# Designing a nanobody against a Ruminococcus acyl carrier protein

The target is an acyl carrier protein from Ruminococcus.

Target sequence: MKVDIERVIEIIREELCVDDDVEINGDTKLRQELEMDSLDTISLISALEDEYDINEELNYTDLITVNDIVDVIKQYV

Starting nanobody, numbered sequentially along the chain: QVQLQESGGGLVQAGGSLRLSCAASGNTSSFSDAGWYRQAPGKEREFVAAISYRGATAYADSVKGRFTISRDNAKNTVYLQMNSLKPEDTAVYYCASEKKAYWGQGTQVTVSS

Predicted starting complex, target first:
């Protein structure tokens, strides 16, 4: 399955409750621009694992941008 | 439409332990991932610990090794075991649902020296 960044952004917007008028792209910084905290992080990671049928824990310690999420998911699909 | 109720707070001496509970009621199908936050007087609310529906956990650096978050999905309840308590842990502790859509009323924890 190919990782579609627009689908990843859709999941991020839902899990972090990001308003529709806020721009999200590959370079968007999750904590600095979207105010992601640790509860948000575990929820987002769980949603991504479900979406991409990942049965292993994702390595999320260095996730800074949306592109970082896409790169990590690509390792498992 | 989810109600969260914290319990288990109280007064304890430094070095002591408490166990907090957060029970969800109402439309509990909306109760999934959850977290504990705390707020001391005059300070901003801060993250303490979180747990996913599957059991993955995260902790603030200040509580790692002393606090343990857990859950019982059959009871729609999340717990916070607090060991080796310090006066700096004194705060009102709040339970929050995923997306921070619902919050409990809080339970006071006071750690005396």
């Amino acid at each position: 399955m190919k990782v579609d960044i627009e689908r990843v952004i859709e999941i991020i917007r839902e899990e972090l409750c990001v308003d529709d008028d806020v721009e999200i792209n590959g370079d968007t910084k999750l904590r600095q621009e979207l105010e992601m905290d640790s509860l948000d992080t575990i929820s987002l990671i769980s949603a991504l694992e479900d979406e991409y049928d990942i049965n292993e824990e994702l390595n999320y310690t260095d996730l800074i941008t949306v592109n970082d999420i896409v790169d990590v998911i690509k390792q498992y699909v | 439409q989810v109600q969260l109720q914290e319990s288990g707070g109280g007064l304890v001496q430094a070095g002591g332990s408490l166990r907090l509970s957060c029970a969800a009621s109402g439309n509990t199908s909306s109760f999934s991932d959850a977290g504990w936050y705390r707020q001391a007087p005059g300070k901003e609310r801060e993250f303490v610990a979180a747990i996913s529906y599957r059991g993955a956990t995260a902790y603030a650096d200040s509580v790692k090794g002393r606090f343990t978050i857990s859950r019982d999905n059959a009871k729609n309840t999340v717990y916070l075991q607090m060991n080796s308590l310090k006066p700096e842990d004194t705060a009102v502790y709040y339970c929050a649902s995923e997306k921070k859509a619902y919050w409990g009323q809080g339970t006071q924890v006071t750690v005396s020296s």

Every structure and binding outcome here is a computed prediction, with no laboratory measurement behind it.

## 1. Asp33Lys/Lys99Pro

Q: What happens when the binder takes Asp33Lys in CDR1 and Lys99Pro in CDR3?

A: Predicted affinity falls sharply, and the model cannot place the candidate reliably. Asp33 normally hydrogen-bonds to target Ser43, while Lys99 forms a salt bridge with target Glu14 and rests against Glu15 and Cys17. Proline removes that positive charge and lysine reverses the charge at 33, so either mutation could be responsible.

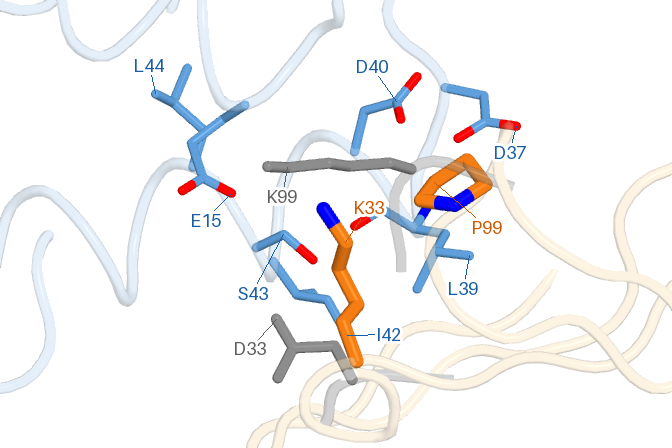
Asp33Lys/Lys99Pro laid onto the earlier pose near target Glu15, Asp40 and Ser43, with old side chains gray, new ones orange and target residues blue. In every panel, a dashed line is a polar contact in that particular model; the text follows the consensus of the predictions, so the two can differ.

## 2. Gly35Gln

Q: How does Gly35Gln in CDR1 compare with the starting design?

A: It is predicted to weaken binding greatly, leaving no dependable pose. Gly35 only grazes target Leu39, and a long polar side chain may find no room beside that hydrophobic residue.

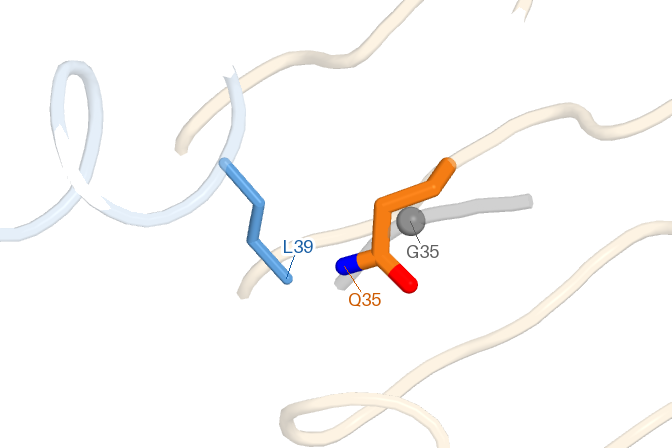
Gly35Gln with target Leu39.

## 3. Asp33Tyr

Q: What does Asp33Tyr do on its own?

A: The candidate is far less likely to bind, by the model, and has no convincing docked position. The compact aspartate sits against target Ser43 and hydrogen-bonds to it, a fit that a bulky ring probably cannot reproduce.

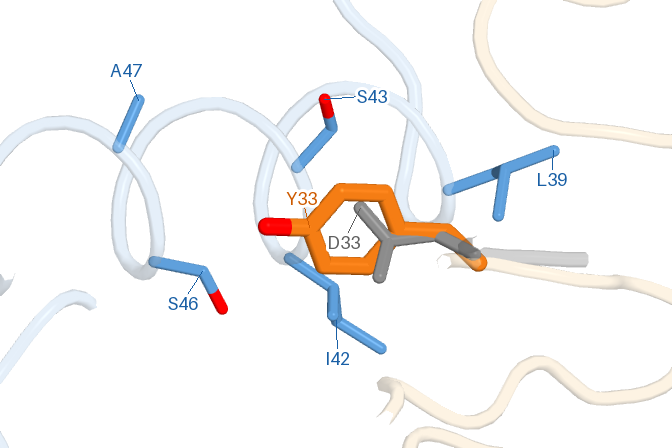
Asp33Tyr with target Leu39, Ile42, Ser43 and Ser46.

## 4. Tyr53His

Q: How does the design respond to Tyr53His in CDR2?

A: The modelled interface improves, and this becomes the incumbent. Tyr53 makes no lasting contact, whereas histidine lies against target Ser46 and hydrogen-bonds to target Asp50.

The smaller polar ring seems to help seat the whole loop. Binder Ser52 gains a hydrogen bond to Ser46, and binder Arg54 now leans on target Ser46 and Glu49, although Lys99 loses its packing against target Glu14.

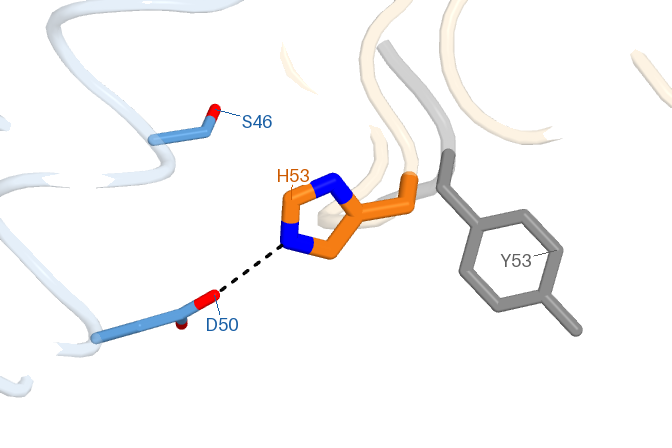
Tyr53His with target Ser46 and Asp50.

## 5. Ser52Asp

Q: What follows from Ser52Asp, next door in CDR2?

A: Predicted affinity drops steeply, and the model settles on no clear pose. Ser52 nestles against target Ile42 while hydrogen-bonding to Ser46. Aspartate is larger and brings negative charge to an acidic target, and either property could upset that fit.

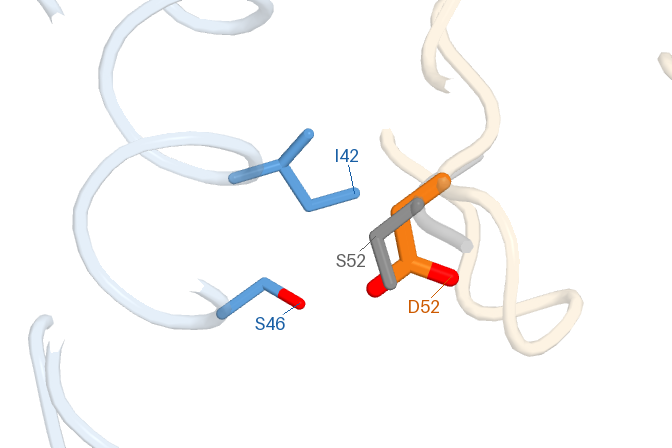
Ser52Asp with target Ile42 and Ser46.

## 6. Ala56Leu

Q: What is the effect of Ala56Leu in CDR2?

A: It is predicted to strengthen binding and joins Tyr53His in the incumbent. Alanine reaches only target Ile42, while leucine keeps that contact and extends to Ile45 and Glu57. Covering more of the hydrophobic helix face is the likely benefit.

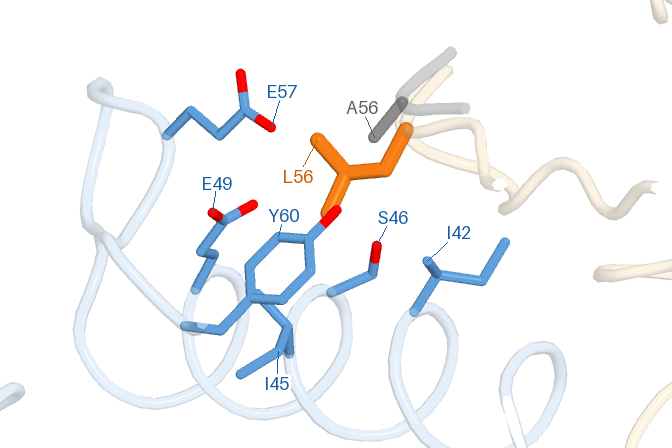
Ala56Leu with target Ile42, Ile45 and Glu57.

## 7. Ala34Phe

Q: Does Ala34Phe in CDR1 change the picture?

A: Predicted affinity holds about level, so the incumbent stays. Phenylalanine, like alanine, merely brushes target Leu39, and its extra bulk adds no real contact.

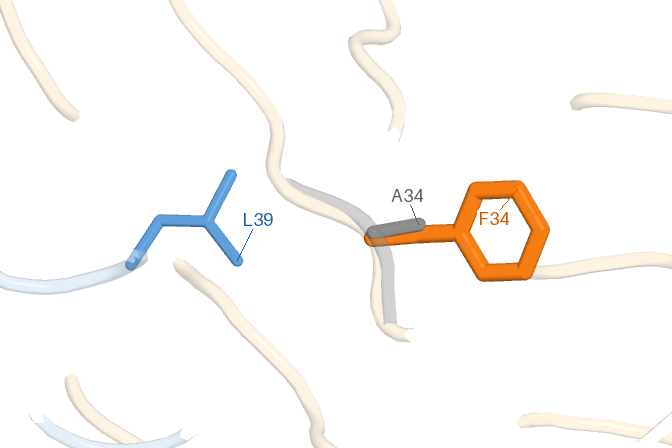
Ala34Phe with target Leu39.

## 8. Ser32Tyr

Q: How does Ser32Tyr in CDR1 fare?

A: The modelled interface is essentially unchanged, and the mutation is not kept. Neither side chain engages the target consistently, which probably explains why the swap matters so little.

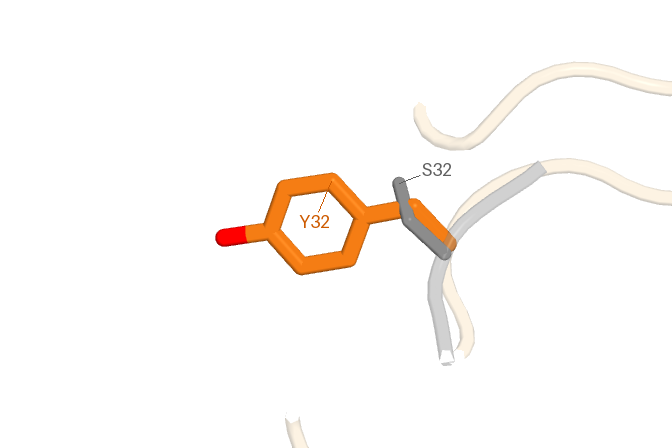
Ser32Tyr, with no target residue near enough to draw.

## 9. Leu56Phe

Q: What happens with Leu56Phe?

A: Predicted affinity falls, and leucine remains. Phenylalanine keeps the contact with target Glu57 but trades Ile42 and Ile45 for Glu49. The flat ring apparently fits the isoleucines less well than a branched aliphatic chain does.

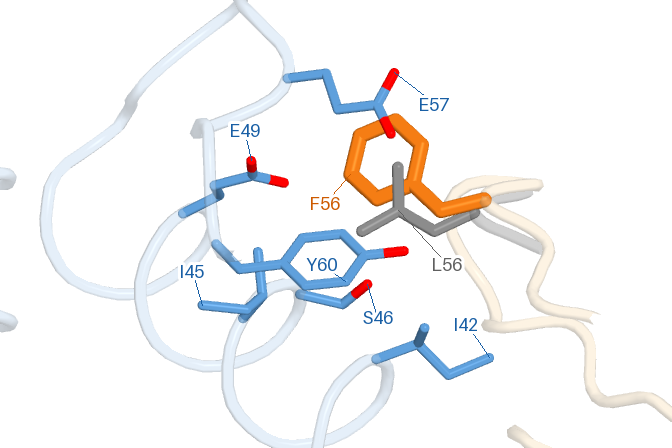
Leu56Phe with target Ile42, Ile45, Glu49 and Glu57.

## 10. Ser52Leu

Q: What does the model make of Ser52Leu?

A: The candidate is far less likely to bind, by the model, with no trustworthy pose. Leucine might seem a natural partner for target Ile42, but it cannot replace serine's hydrogen bond to Ser46. Together with Ser52Asp, this suggests a tight site that needs a small hydroxyl side chain.

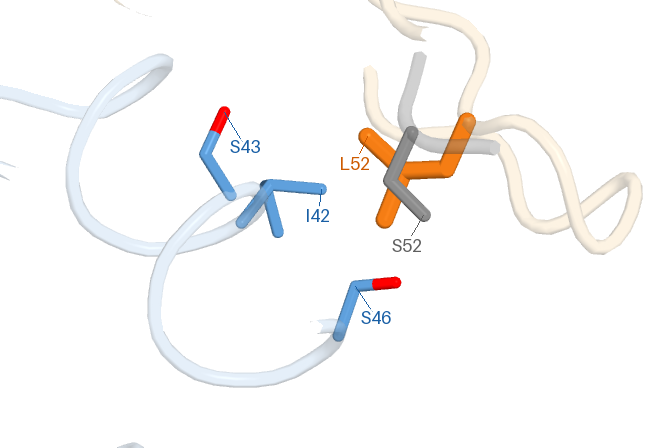
Ser52Leu with target Ile42, Ser43 and Ser46.

## 11. Lys99Arg

Q: How does Lys99Arg in CDR3 compare with the incumbent?

A: Predicted binding is much the same, so lysine stays. Arginine preserves the salt bridge to target Glu14 and the packing on Glu15 and Cys17. It adds a salt bridge to Glu15 and a hydrogen bond to the Glu14 backbone, yet these bring no clear gain. Either positive side chain seems to serve.

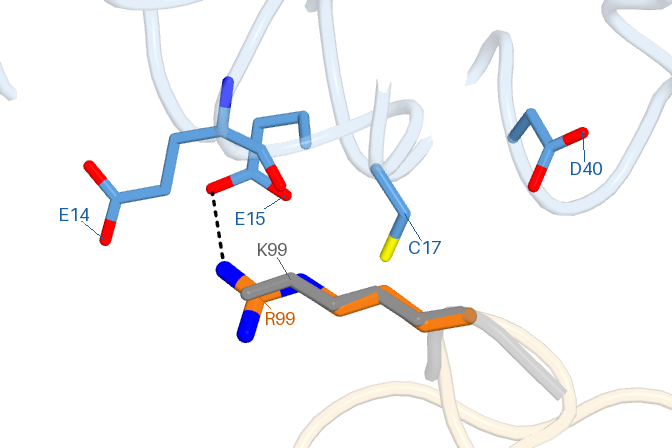
Lys99Arg with target Glu14, Glu15 and Cys17.

## 12. His53Leu

Q: What comes of His53Leu?

A: The modelled interface deteriorates badly. Leucine cannot hydrogen-bond to target Asp50, and it loses histidine's contact with Ser46 too. Binder Ser52 also lets go of target Ile42 and Ser46, and binder Arg54 leaves Ser46, supporting the idea that histidine holds the loop in place.

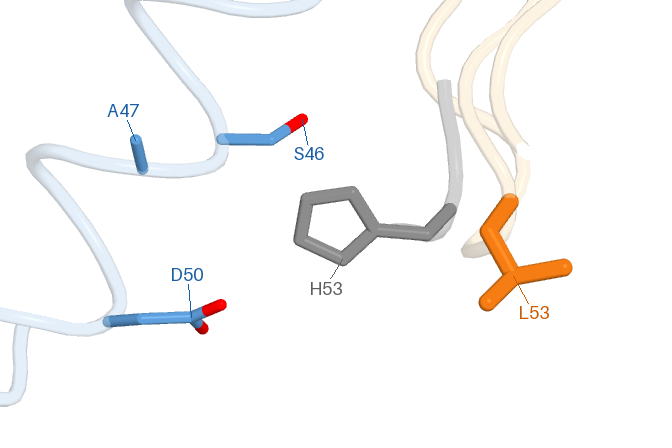
His53Leu with target Ser46, Ala47 and Asp50.

## 13. Gly55Asn/Glu98Gly

Q: What happens when Gly55Asn in CDR2 is paired with Glu98Gly in CDR3?

A: Predicted affinity rises, and both mutations pass into the incumbent. The contacts offer little explanation. Position 55 has no regular target partner before or after, and position 98 goes from skimming target Ser43 to skimming Leu39.

In the starting design, Glu98 lies near target Glu15, so removing its charge may ease repulsion. Neither mutation is tested alone, however, and the credit belongs to the pair.

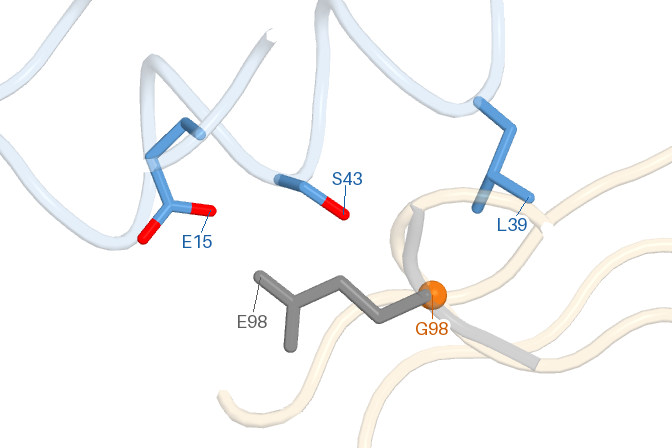
Glu98Gly with target Glu15, Leu39 and Ser43.

## 14. Asp33Ser

Q: How does Asp33Ser affect the incumbent?

A: It is predicted to weaken binding and is set aside. Serine retains the hydrogen bond to target Ser43 and removes a negative charge near Glu15, but it no longer packs against Ser43. Aspartate's close fit appears to be worth more than relief from that repulsion.

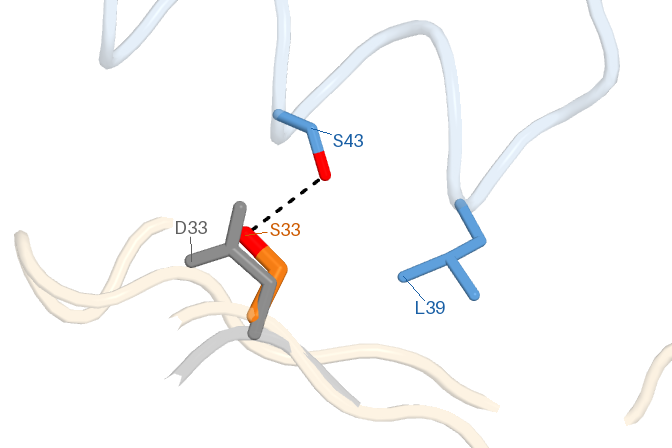
Asp33Ser with target Leu39 and Ser43.

## 15. His53Lys/Leu56Trp

Q: What is the result of combining His53Lys and Leu56Trp?

A: Predicted affinity falls a long way. Lysine forms a salt bridge with target Asp50 but gives up Ser46, while tryptophan keeps Glu57 and loses Ile42 and Ile45.

The binder also seems to shift. Its Asp33 gains contacts with target Ile42 and Ser46 while losing its packing on Ser43, its Tyr37 meets target Leu39, and its Ala50 leaves Ile42. The new salt bridge does not compensate, though the loss cannot be assigned to one mutation.

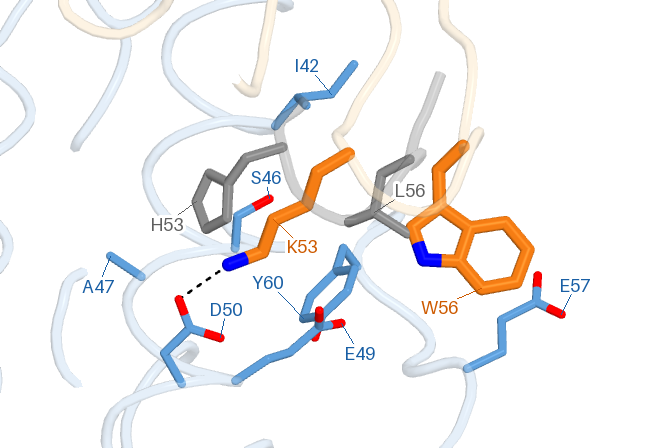
His53Lys/Leu56Trp with target Ile42, Ser46, Asp50 and Glu57.

## 16. Asp33Glu/Leu56Phe

Q: How does the binder fare with Asp33Glu/Leu56Phe?

A: The mutations are predicted to weaken binding severely. Glutamate still touches target Ser43 but lacks the hydrogen bond, perhaps because it is too long. Phenylalanine contacts target Ile42, Glu57 and Tyr60 but misses Ile45, and binder Lys99 loses its salt bridge to Glu14. Leu56Phe alone is less damaging in an earlier incumbent, which hints that Asp33Glu adds to the cost.

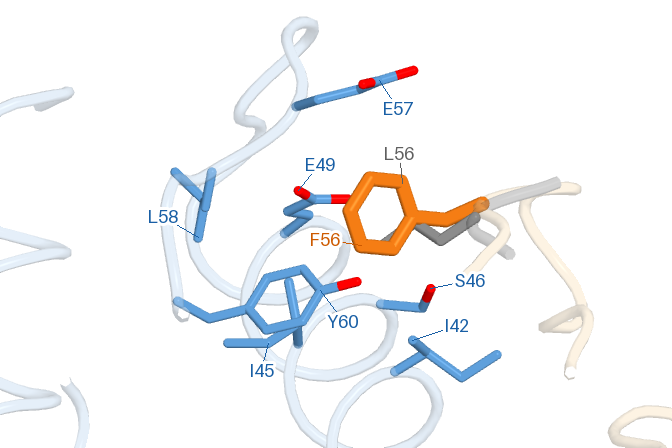
Leu56Phe with target Ile42, Ile45, Glu57 and Tyr60.

## 17. Asp33His

Q: What does Asp33His do?

A: The modelled interface deteriorates sharply, so the incumbent stands. Histidine removes the like charge near target Glu15 and lies against Ser43 and Ser46, but the hydrogen bond to Ser43 disappears. Binder Tyr37 picks up target Leu39, and Leu56 moves from target Glu57 to Tyr60. Added packing apparently cannot replace aspartate's precise fit.

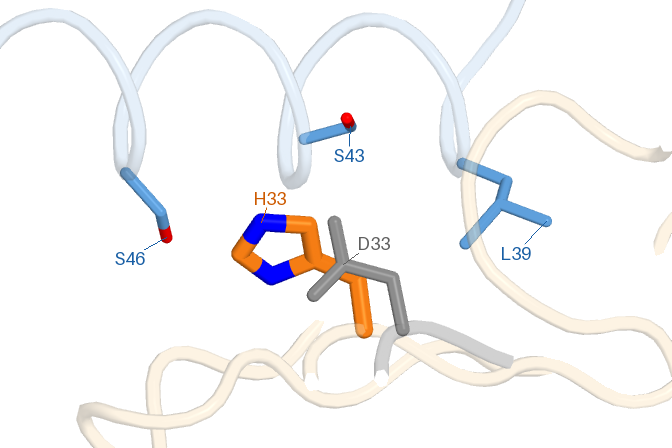
Asp33His with target Leu39, Ser43 and Ser46.

## The best design and what this target favors

The best design carries Tyr53His/Gly55Asn/Ala56Leu/Glu98Gly. It is far more likely to bind than the starting nanobody, by the model, and its interface is predicted with confidence.

Final sequence: QVQLQESGGGLVQAGGSLRLSCAASGNTSSFSDAGWYRQAPGKEREFVAAISHRNLTAYADSVKGRFTISRDNAKNTVYLQMNSLKPEDTAVYYCASGKKAYWGQGTQVTVSS

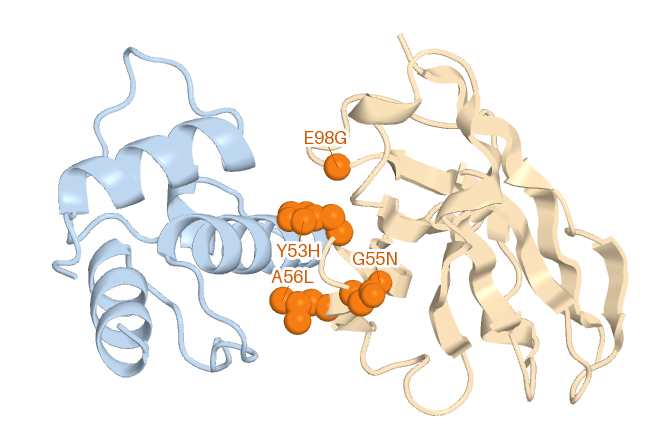
The whole final complex, with the target pale blue, the binder pale orange and side chains that differ from the start as orange spheres.

The predictions favor a close fit along the target helix spanning Ser38 to Asp50. On the binder, that means aspartate at 33 to both pack and hydrogen-bond against Ser43, a small serine at 52 for Ser46, histidine at 53 to span Ser46 and Asp50, and leucine at 56 to cover Ile42 and Ile45.

Positive side chains meet the surrounding acidic patches. Lysine or arginine at 99 pairs with target Glu14, binder Arg54 with Glu49 and Asp50, and Lys100 with Asp37 and Asp40. Binder Tyr37, Phe47 and Ala50 add contacts with target Asp37, Ser38 and Leu39, respectively. Of these positions only 99 is varied, so the others' importance is inferred from the structure. Asn55 and Gly98 are favored as a pair.

The predictions argue against replacing Asp33, enlarging Gly35 or Ser52, placing leucine at 53, or putting an aromatic ring at 56. Extra bulk at 32 or 34 brings no evident benefit, and a new salt bridge is no guarantee of better predicted binding.